Mutating a minibinder against a fibronectin type-III domain of human usherin

The starting design was a 91-residue minibinder that sat with its first helix and fourth strand against several strands and a neighbouring loop of the target, a fibronectin type-III domain of human usherin.

Target sequence: GMLPPEVVIINSTAVRVIWTSPSNPNGVVTEYSIYVNNKLYKTGMNVPGSFILRDLSPFTIYDIQVEVCTIYACVKSNGTQITTVEDTPSD

Starting design: LRLLKKGTVRTKKATYPYEIFIEGEFIYARARLPRGTKIDEELDVIDKLAEEFKKMLSPAQAARIRAEVDEDDDNTYVTLRVPLKPPHHHQ

Here is the predicted structure of the unmutated complex.
């Protein structure tokens, strides 16, 4: 299966999404895709790596998944839920 | 690149222009947004653009819509695409 992505908060409006290859692929990986809140956001990545999601809202919950595809099928990870931090100096 | 349609999509916040066109092996629907548009608005545009795109697609095509959000120096683009032909050859 596909593991949930690691999500690292950069600031109140950006996070880094990090994923690795699935442990038991059923063929050659052709594509990785990122979903945000159950909506497809970015496709066309063909290797494991990272991607920066920008222009997020501060102090907001986002559910982030990665989908991996081969020529046979696609598998979507479970979501990694994160809450962005508040704006500085919104304290 | 062959243009099929121009139009606009409306969210609660704004109205955005889009084009539907064929390029290579895909049909695309692409909306143009200001740079810095928040991801939540980009996600709403994806939904609205998909509604318009599906009007000219079969159910099988609609199930295969892929999305990407990218930027150039001036704009953010929400792009949807579907393949012109099926992913598997019929035997």
């Amino acid at each position: 299966g596909m593991l949930p992505p690691e999500v690292v908060i950069i600031n109140s409006t950006a996070v880094r999404v990090i994923w690795t290859s699935p442990s038991n692929p059923n063929g050659v990986v052709t594509e990785y895709s990122i979903y945000v809140n159950n909506k497809l956001y970015k496709t066309g990545m063909n290797v494991p790596g990272s991607f920066i999601l920008r222009d997020l809202s501060p102090f907001t919950i986002y559910d982030i998944q990665v989908e991996v595809c081969t020529i046979y099928a696609c598998v979507k990870s479970n979501g990694t839920q994160i809450t962005t931090v508040e704006d500085t100096p919104s304290d | 690149l062959r243009l099929l349609k121009k139009g606009t999509v409306r969210t609660k916040k704004a109205t955005y222009p889009y084009e539907i066109f064929i390029e290579g092996e895909f049909i695309y629907a692409r909306a143009r947004l200001p740079r810095g548009t928040k991801i939540d608005e980009e996600l709403d545009v994806i939904d609205k653009l998909a509604e318009e795109f599906k009007k000219m697609l079969s159910p099988a095509q609609a199930a295969r819509i892929r999305a990407e959000v990218d930027e150039d120096d001036d704009n953010t683009y929400v792009t949807l695409r579907v393949p012109l032909k099926p992913p598997h050859h019929h035997q």

From the binder's helix, Ile39 and Leu43 lay on a patch formed by target Val36, Lys39, Tyr41, Leu56 and Tyr62, while its strand ran alongside target Leu40 to Thr43. Every structure and outcome here reflects a computed view of the interface, not a laboratory measurement. Each variant was made from, and compared with, the best design so far, called the template.

The first mutation, p.Leu43Phe, replaced a helix leucine that rested against target Val36, Lys39 and Tyr41. Introduced into the template, it produced a predicted loss in binding and was dropped. The variant could not be placed reliably on the target, perhaps because a rigid ring fitted poorly in the leucine's space.

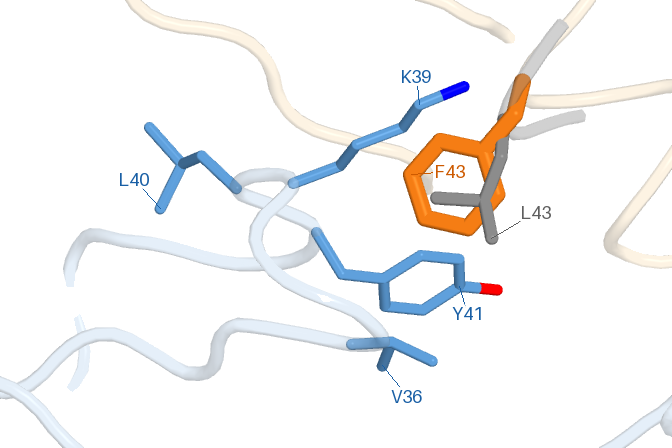
The p.Leu43Phe site with target Val36, Lys39, Leu40 and Tyr41, showing the old side chain in gray, the new one in orange and target residues in blue. Here and below, any dashes link polar atoms that lie close in one sampled model; the text goes by what most predictions agree on, which may be fewer bonds.

Next, p.Ile20Val shortened a second-strand residue that had no lasting contact with the target. Modelled in the complex, the variant seemed no different as a binder, and the template stayed. Valine made no steady contact either, so the missing methyl group probably mattered little.

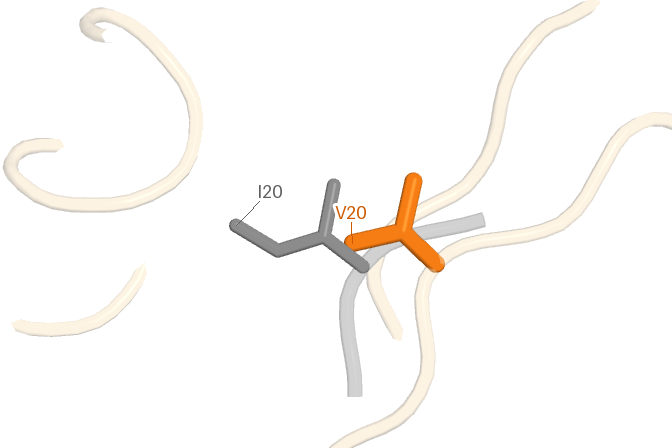
The p.Ile20Val site, with no target residue near enough to draw.

In p.Asp40Glu+p.Arg81Asn, the helix aspartate had hydrogen-bonded to target Tyr62, and the fifth-strand arginine had formed a salt bridge with target Glu31 and a hydrogen bond with target Thr43. Predicted affinity stood above that of the template, and both mutations were carried forward. Binder Glu40 kept the hydrogen bond and also lay against target Tyr62, plausibly thanks to its extra methylene. Binder Asn81 had no stable partner, and binder Glu68 lost its packing against target Lys42. Since the mutations came together, neither could be given the credit.

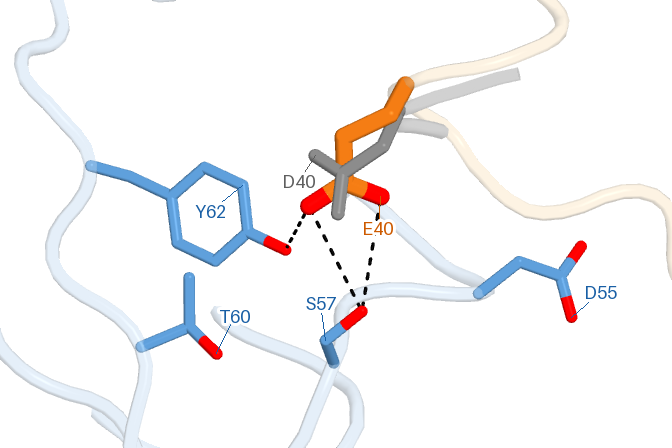
The p.Asp40Glu site with target Asp55, Ser57, Thr60 and Tyr62.

With p.Leu43Val, a smaller branched side chain replaced the leucine touching target Val36, Lys39 and Tyr41. It produced no net change in predicted binding, so leucine stayed. Valine no longer reached target Val36 but still met the other two residues, which apparently sufficed.

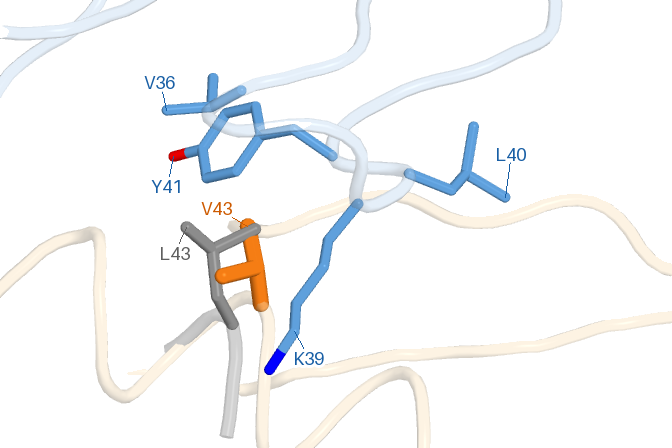
The p.Leu43Val site with target Val36, Lys39, Leu40 and Tyr41.

The mutation p.Leu43Arg put a long, charged side chain in place of that same leucine. The modelled variant seemed a far weaker binder and was discarded. No dependable binding arrangement emerged. A likely reason was the cost of burying a positive charge on a largely nonpolar patch, right beside target Lys39.

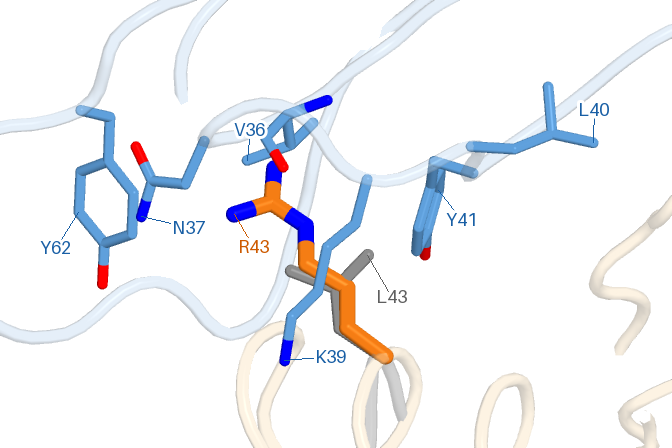
The p.Leu43Arg variant laid onto the template's pose, with target Val36, Asn37, Lys39, Leu40, Tyr41 and Tyr62.

On the fourth strand, p.Arg66Leu removed an arginine that in this template paired with target Glu31 and leaned on target Thr43. Computed affinity fell below the template's, and arginine was retained. Leucine only grazed those two residues, and binder Ala67 lost its contact with target Leu40. An acidic, polar surface presumably had little to offer a shorter, uncharged side chain.

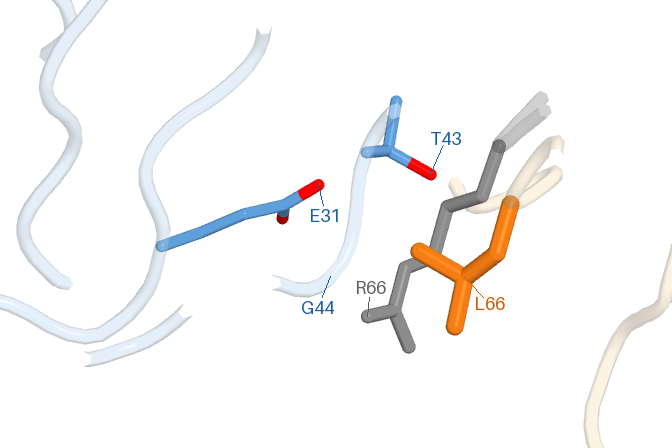
The p.Arg66Leu site with target Glu31, Thr43 and Gly44.

One position along, p.Ala67Val enlarged an alanine that touched target Leu40 and hydrogen-bonded through its backbone to target Thr43. Introduced into the template, it produced a predicted gain in binding and was adopted. Valine preserved those contacts and added one with target Tyr41. It probably filled spare nonpolar space, and beta-branched residues also tend to suit strands.

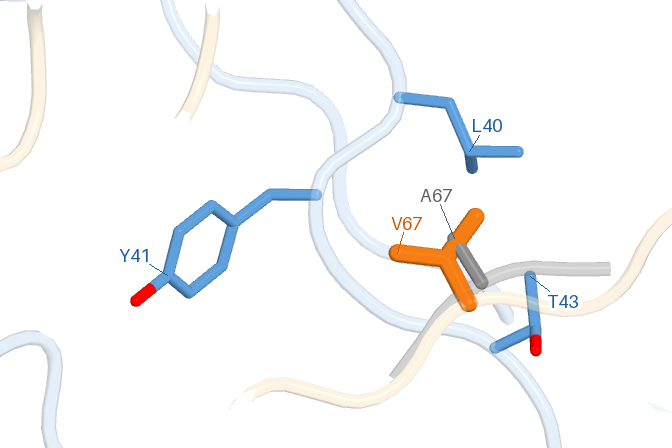
The p.Ala67Val site with target Leu40, Tyr41 and Thr43.

In the loop before the helix, p.Thr37Tyr changed a threonine that only brushed target Asp55. Modelled with the target, this variant appeared to bind more strongly and became the template. Tyrosine made equally little contact, although binder Glu42 now settled against target Asp55. The effect may have been indirect, as the tyrosine's own contacts did not explain it.

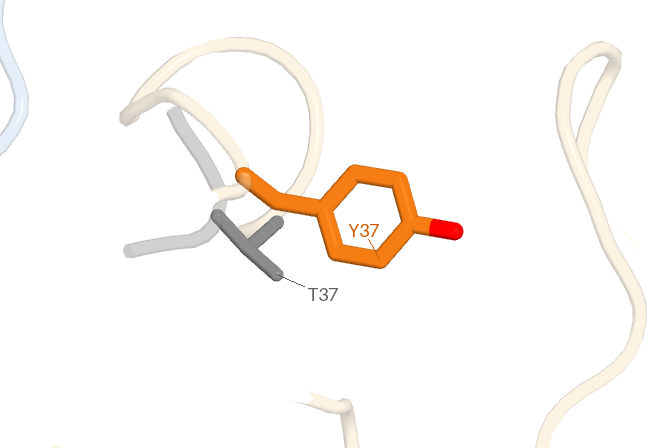
The p.Thr37Tyr site, with no target residue close enough to show.

The pair p.Ile20Val+p.Val67Ala altered the isoleucine outside the interface and the valine lying against target Leu40 and Tyr41. Expected affinity stood below that of the template, so neither mutation was kept. Binder Val20 again found no steady partner, while Ala67 held its backbone hydrogen bonds but lost touch with target Tyr41. Because p.Ile20Val alone had been neutral, the alanine was the likelier cause.

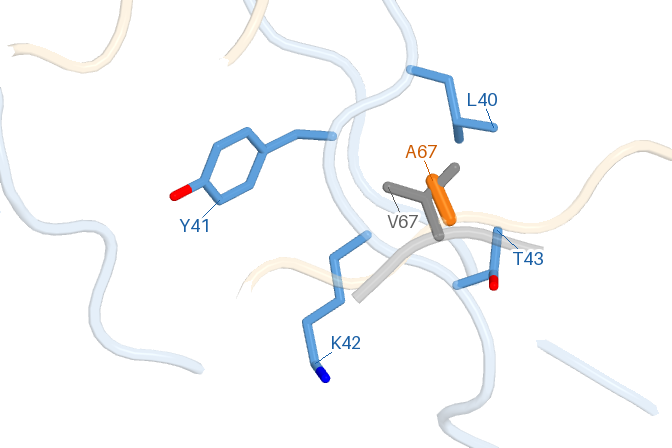
The p.Val67Ala site of the double variant, with target Leu40, Tyr41, Lys42 and Thr43.

Two helix acids changed in p.Glu42Arg+p.Asp47Ser. The glutamate had hydrogen-bonded to target Tyr41 and sat against the similarly charged target Asp55, while the aspartate had formed a salt bridge with target Lys39. Together the mutations produced a loss in computed binding and were set aside. Binder Arg42 kept the hydrogen bond, lay against both target Tyr41 and Asp55, and formed a salt bridge with the latter. However, binder Ser47 scarcely reached target Lys39, and binder Asp44 lost its own bridge to that lysine. Losing both bridges may have outweighed the new charge pair, though the two mutations were not tested separately.

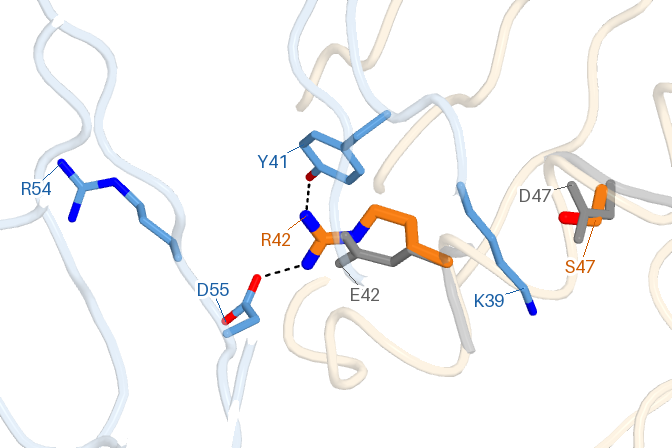
The p.Glu42Arg+p.Asp47Ser sites with target Lys39, Tyr41, Arg54 and Asp55.

With p.Leu43Ala, the leucine covering target Val36, Lys39 and Tyr41 was cut back to a methyl group. The modelled variant looked far weaker as a binder and was rejected. Its position on the target was uncertain. Alanine was probably too small to supply the packing that valine had still managed.

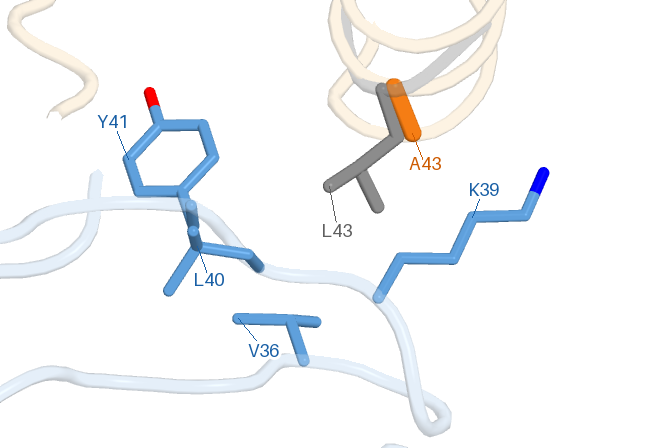
The p.Leu43Ala variant laid onto the template's pose, with target Val36, Lys39, Leu40 and Tyr41.

Then p.Leu43Trp offered the same three target residues the largest side chain of all. Predicted affinity stood far below the template's, and leucine remained. Tryptophan touched target Val36, Asn37, Lys39 and Tyr62, but not Tyr41. Binder Glu40 gained a hydrogen bond to target Ser57 but stopped packing against target Tyr62, binder Asp44 lost its bridge to target Lys39, and binder Ile46 came off target Tyr41. The bulky ring seemed to have disturbed the seating of the whole helix.

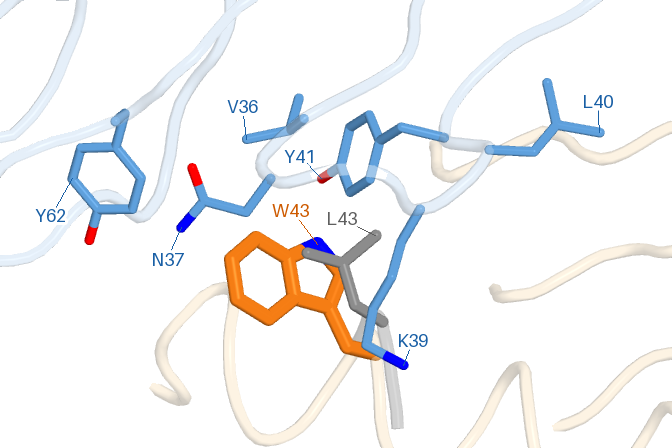
The p.Leu43Trp site with target Val36, Asn37, Lys39, Leu40, Tyr41 and Tyr62.

The mutation p.Glu25Asn neutralized a loop residue with no persistent target contact. Placed in the template, it produced no net change in predicted binding and was not kept. Asparagine likewise stayed out of the interface, which probably explained the result, although binder Val67 picked up some packing against target Thr43.

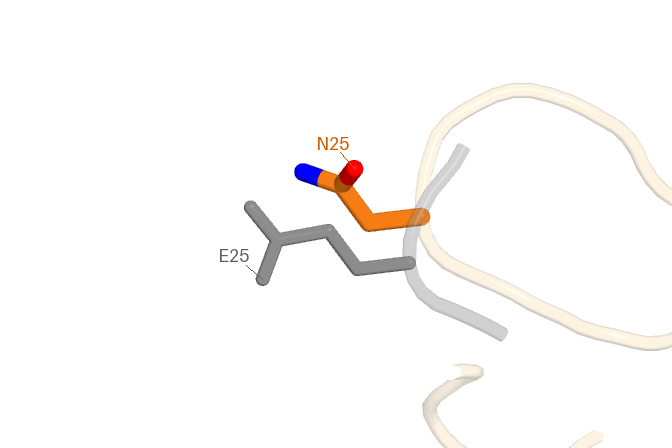
The p.Glu25Asn site, with no target residue within drawing range.

On its own, p.Val67Ala trimmed the valine resting on target Leu40 and Tyr41. In the modelled complex it seemed a weaker binder, so valine stayed. Alanine kept the contact with target Leu40 and the backbone bonds to target Thr43, but again lost target Tyr41. This supported the idea that reaching the tyrosine was part of valine's advantage.

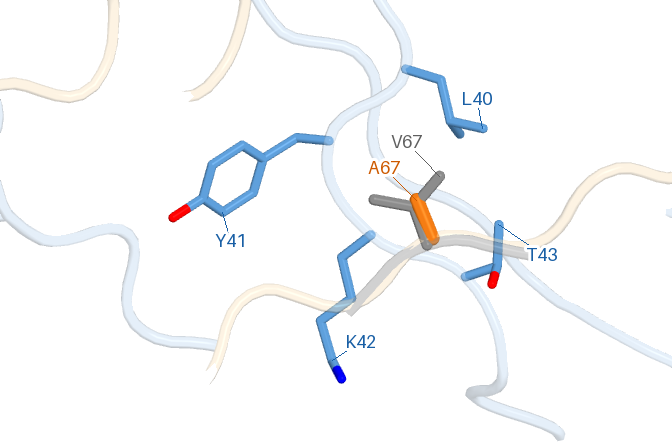
The p.Val67Ala site with target Leu40, Tyr41, Lys42 and Thr43.

With p.Val67Lys, a flexible, charged residue took the valine's place beside target Leu40 and Tyr41. Computed affinity stood far below that of the template, which was left unchanged. Lysine touched target Tyr41 and hydrogen-bonded to its backbone, but lost target Leu40 and the backbone-to-backbone bond with target Thr43, keeping only the other bond to that threonine. Binder Glu42 also stopped packing against target Asp55. Accommodating the lysine probably loosened the pairing between the strands.

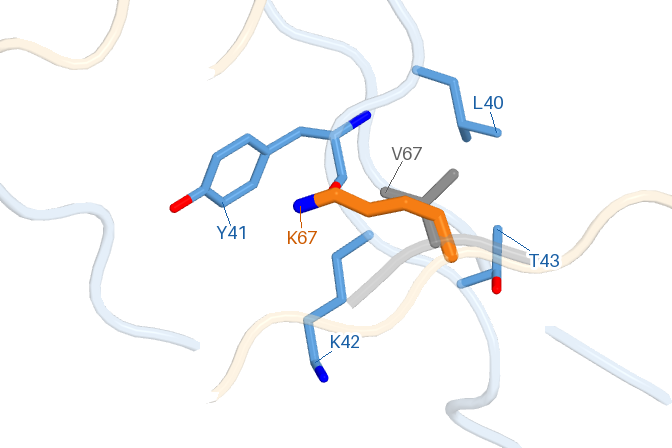
The p.Val67Lys site with target Leu40, Tyr41, Lys42 and Thr43.

Back in the loop, p.Tyr37Asn replaced the tyrosine that skimmed target Asp55. It produced no net change in modelled binding, and tyrosine was retained. Asparagine made similarly faint contact, suggesting that the earlier gain over threonine did not require an aromatic ring. Binder Asp44 lost its salt bridge to target Lys39 without evident cost.

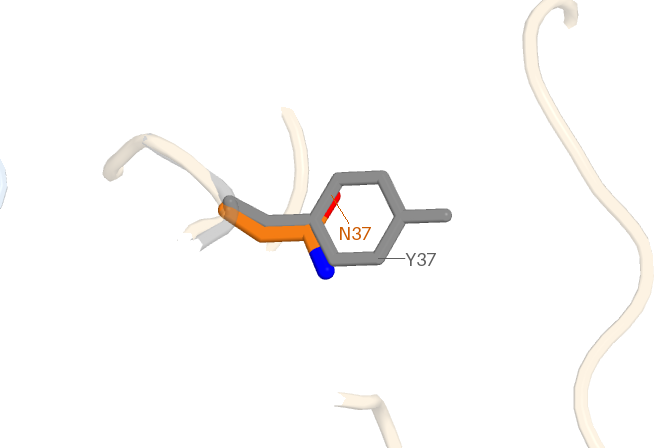
The p.Tyr37Asn site, with no target residue near enough to appear.

The best design overall was p.Thr37Tyr+p.Asp40Glu+p.Ala67Val+p.Arg81Asn. It was predicted to bind far better than the starting design, and its interface was modelled with confidence.

Final design: LRLLKKGTVRTKKATYPYEIFIEGEFIYARARLPRGYKIEEELDVIDKLAEEFKKMLSPAQAARIRVEVDEDDDNTYVTLNVPLKPPHHHQ

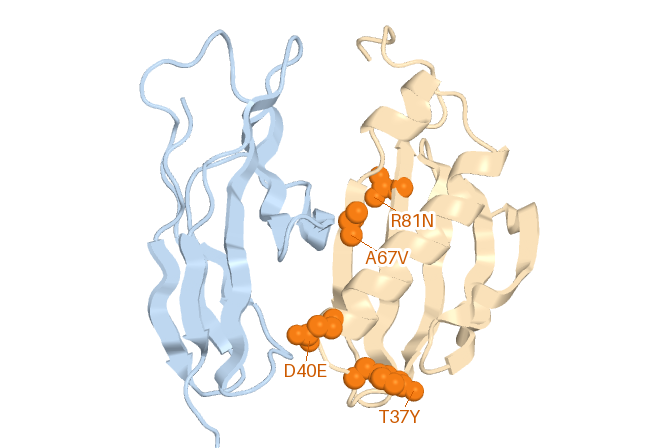
The whole final complex, with the target in pale blue, the binder in pale orange and the side chains that differ from the start as orange spheres.

Taken together, the predictions favored a binder that surrounded target Tyr41 with medium-sized aliphatic side chains: Ile39, Leu43 and Ile46 from the helix, and Val67 and Val69 from the strand. Of these, only positions 43 and 67 were varied. Binder position 43 suited leucine or valine, whereas phenylalanine did worse and alanine, arginine and tryptophan far worse. Binder position 67 did best with valine, which reached target Leu40 and Tyr41 while preserving the backbone pairing with target Thr43. Alanine, and especially lysine, were residues to avoid there.

Around that core, the predictions favored keeping binder Arg66 opposite target Glu31 and an acidic helix face opposite target Lys39, although the bridge from binder Asp44 alone appeared dispensable. Binder Glu40 against target Tyr62 was favored as part of a pair with binder Asn81, and binder position 37 did about as well with asparagine as with tyrosine. They did not favor making binder position 66 hydrophobic, or giving up binder Glu42 and Asp47 together, even in exchange for a salt bridge to target Asp55.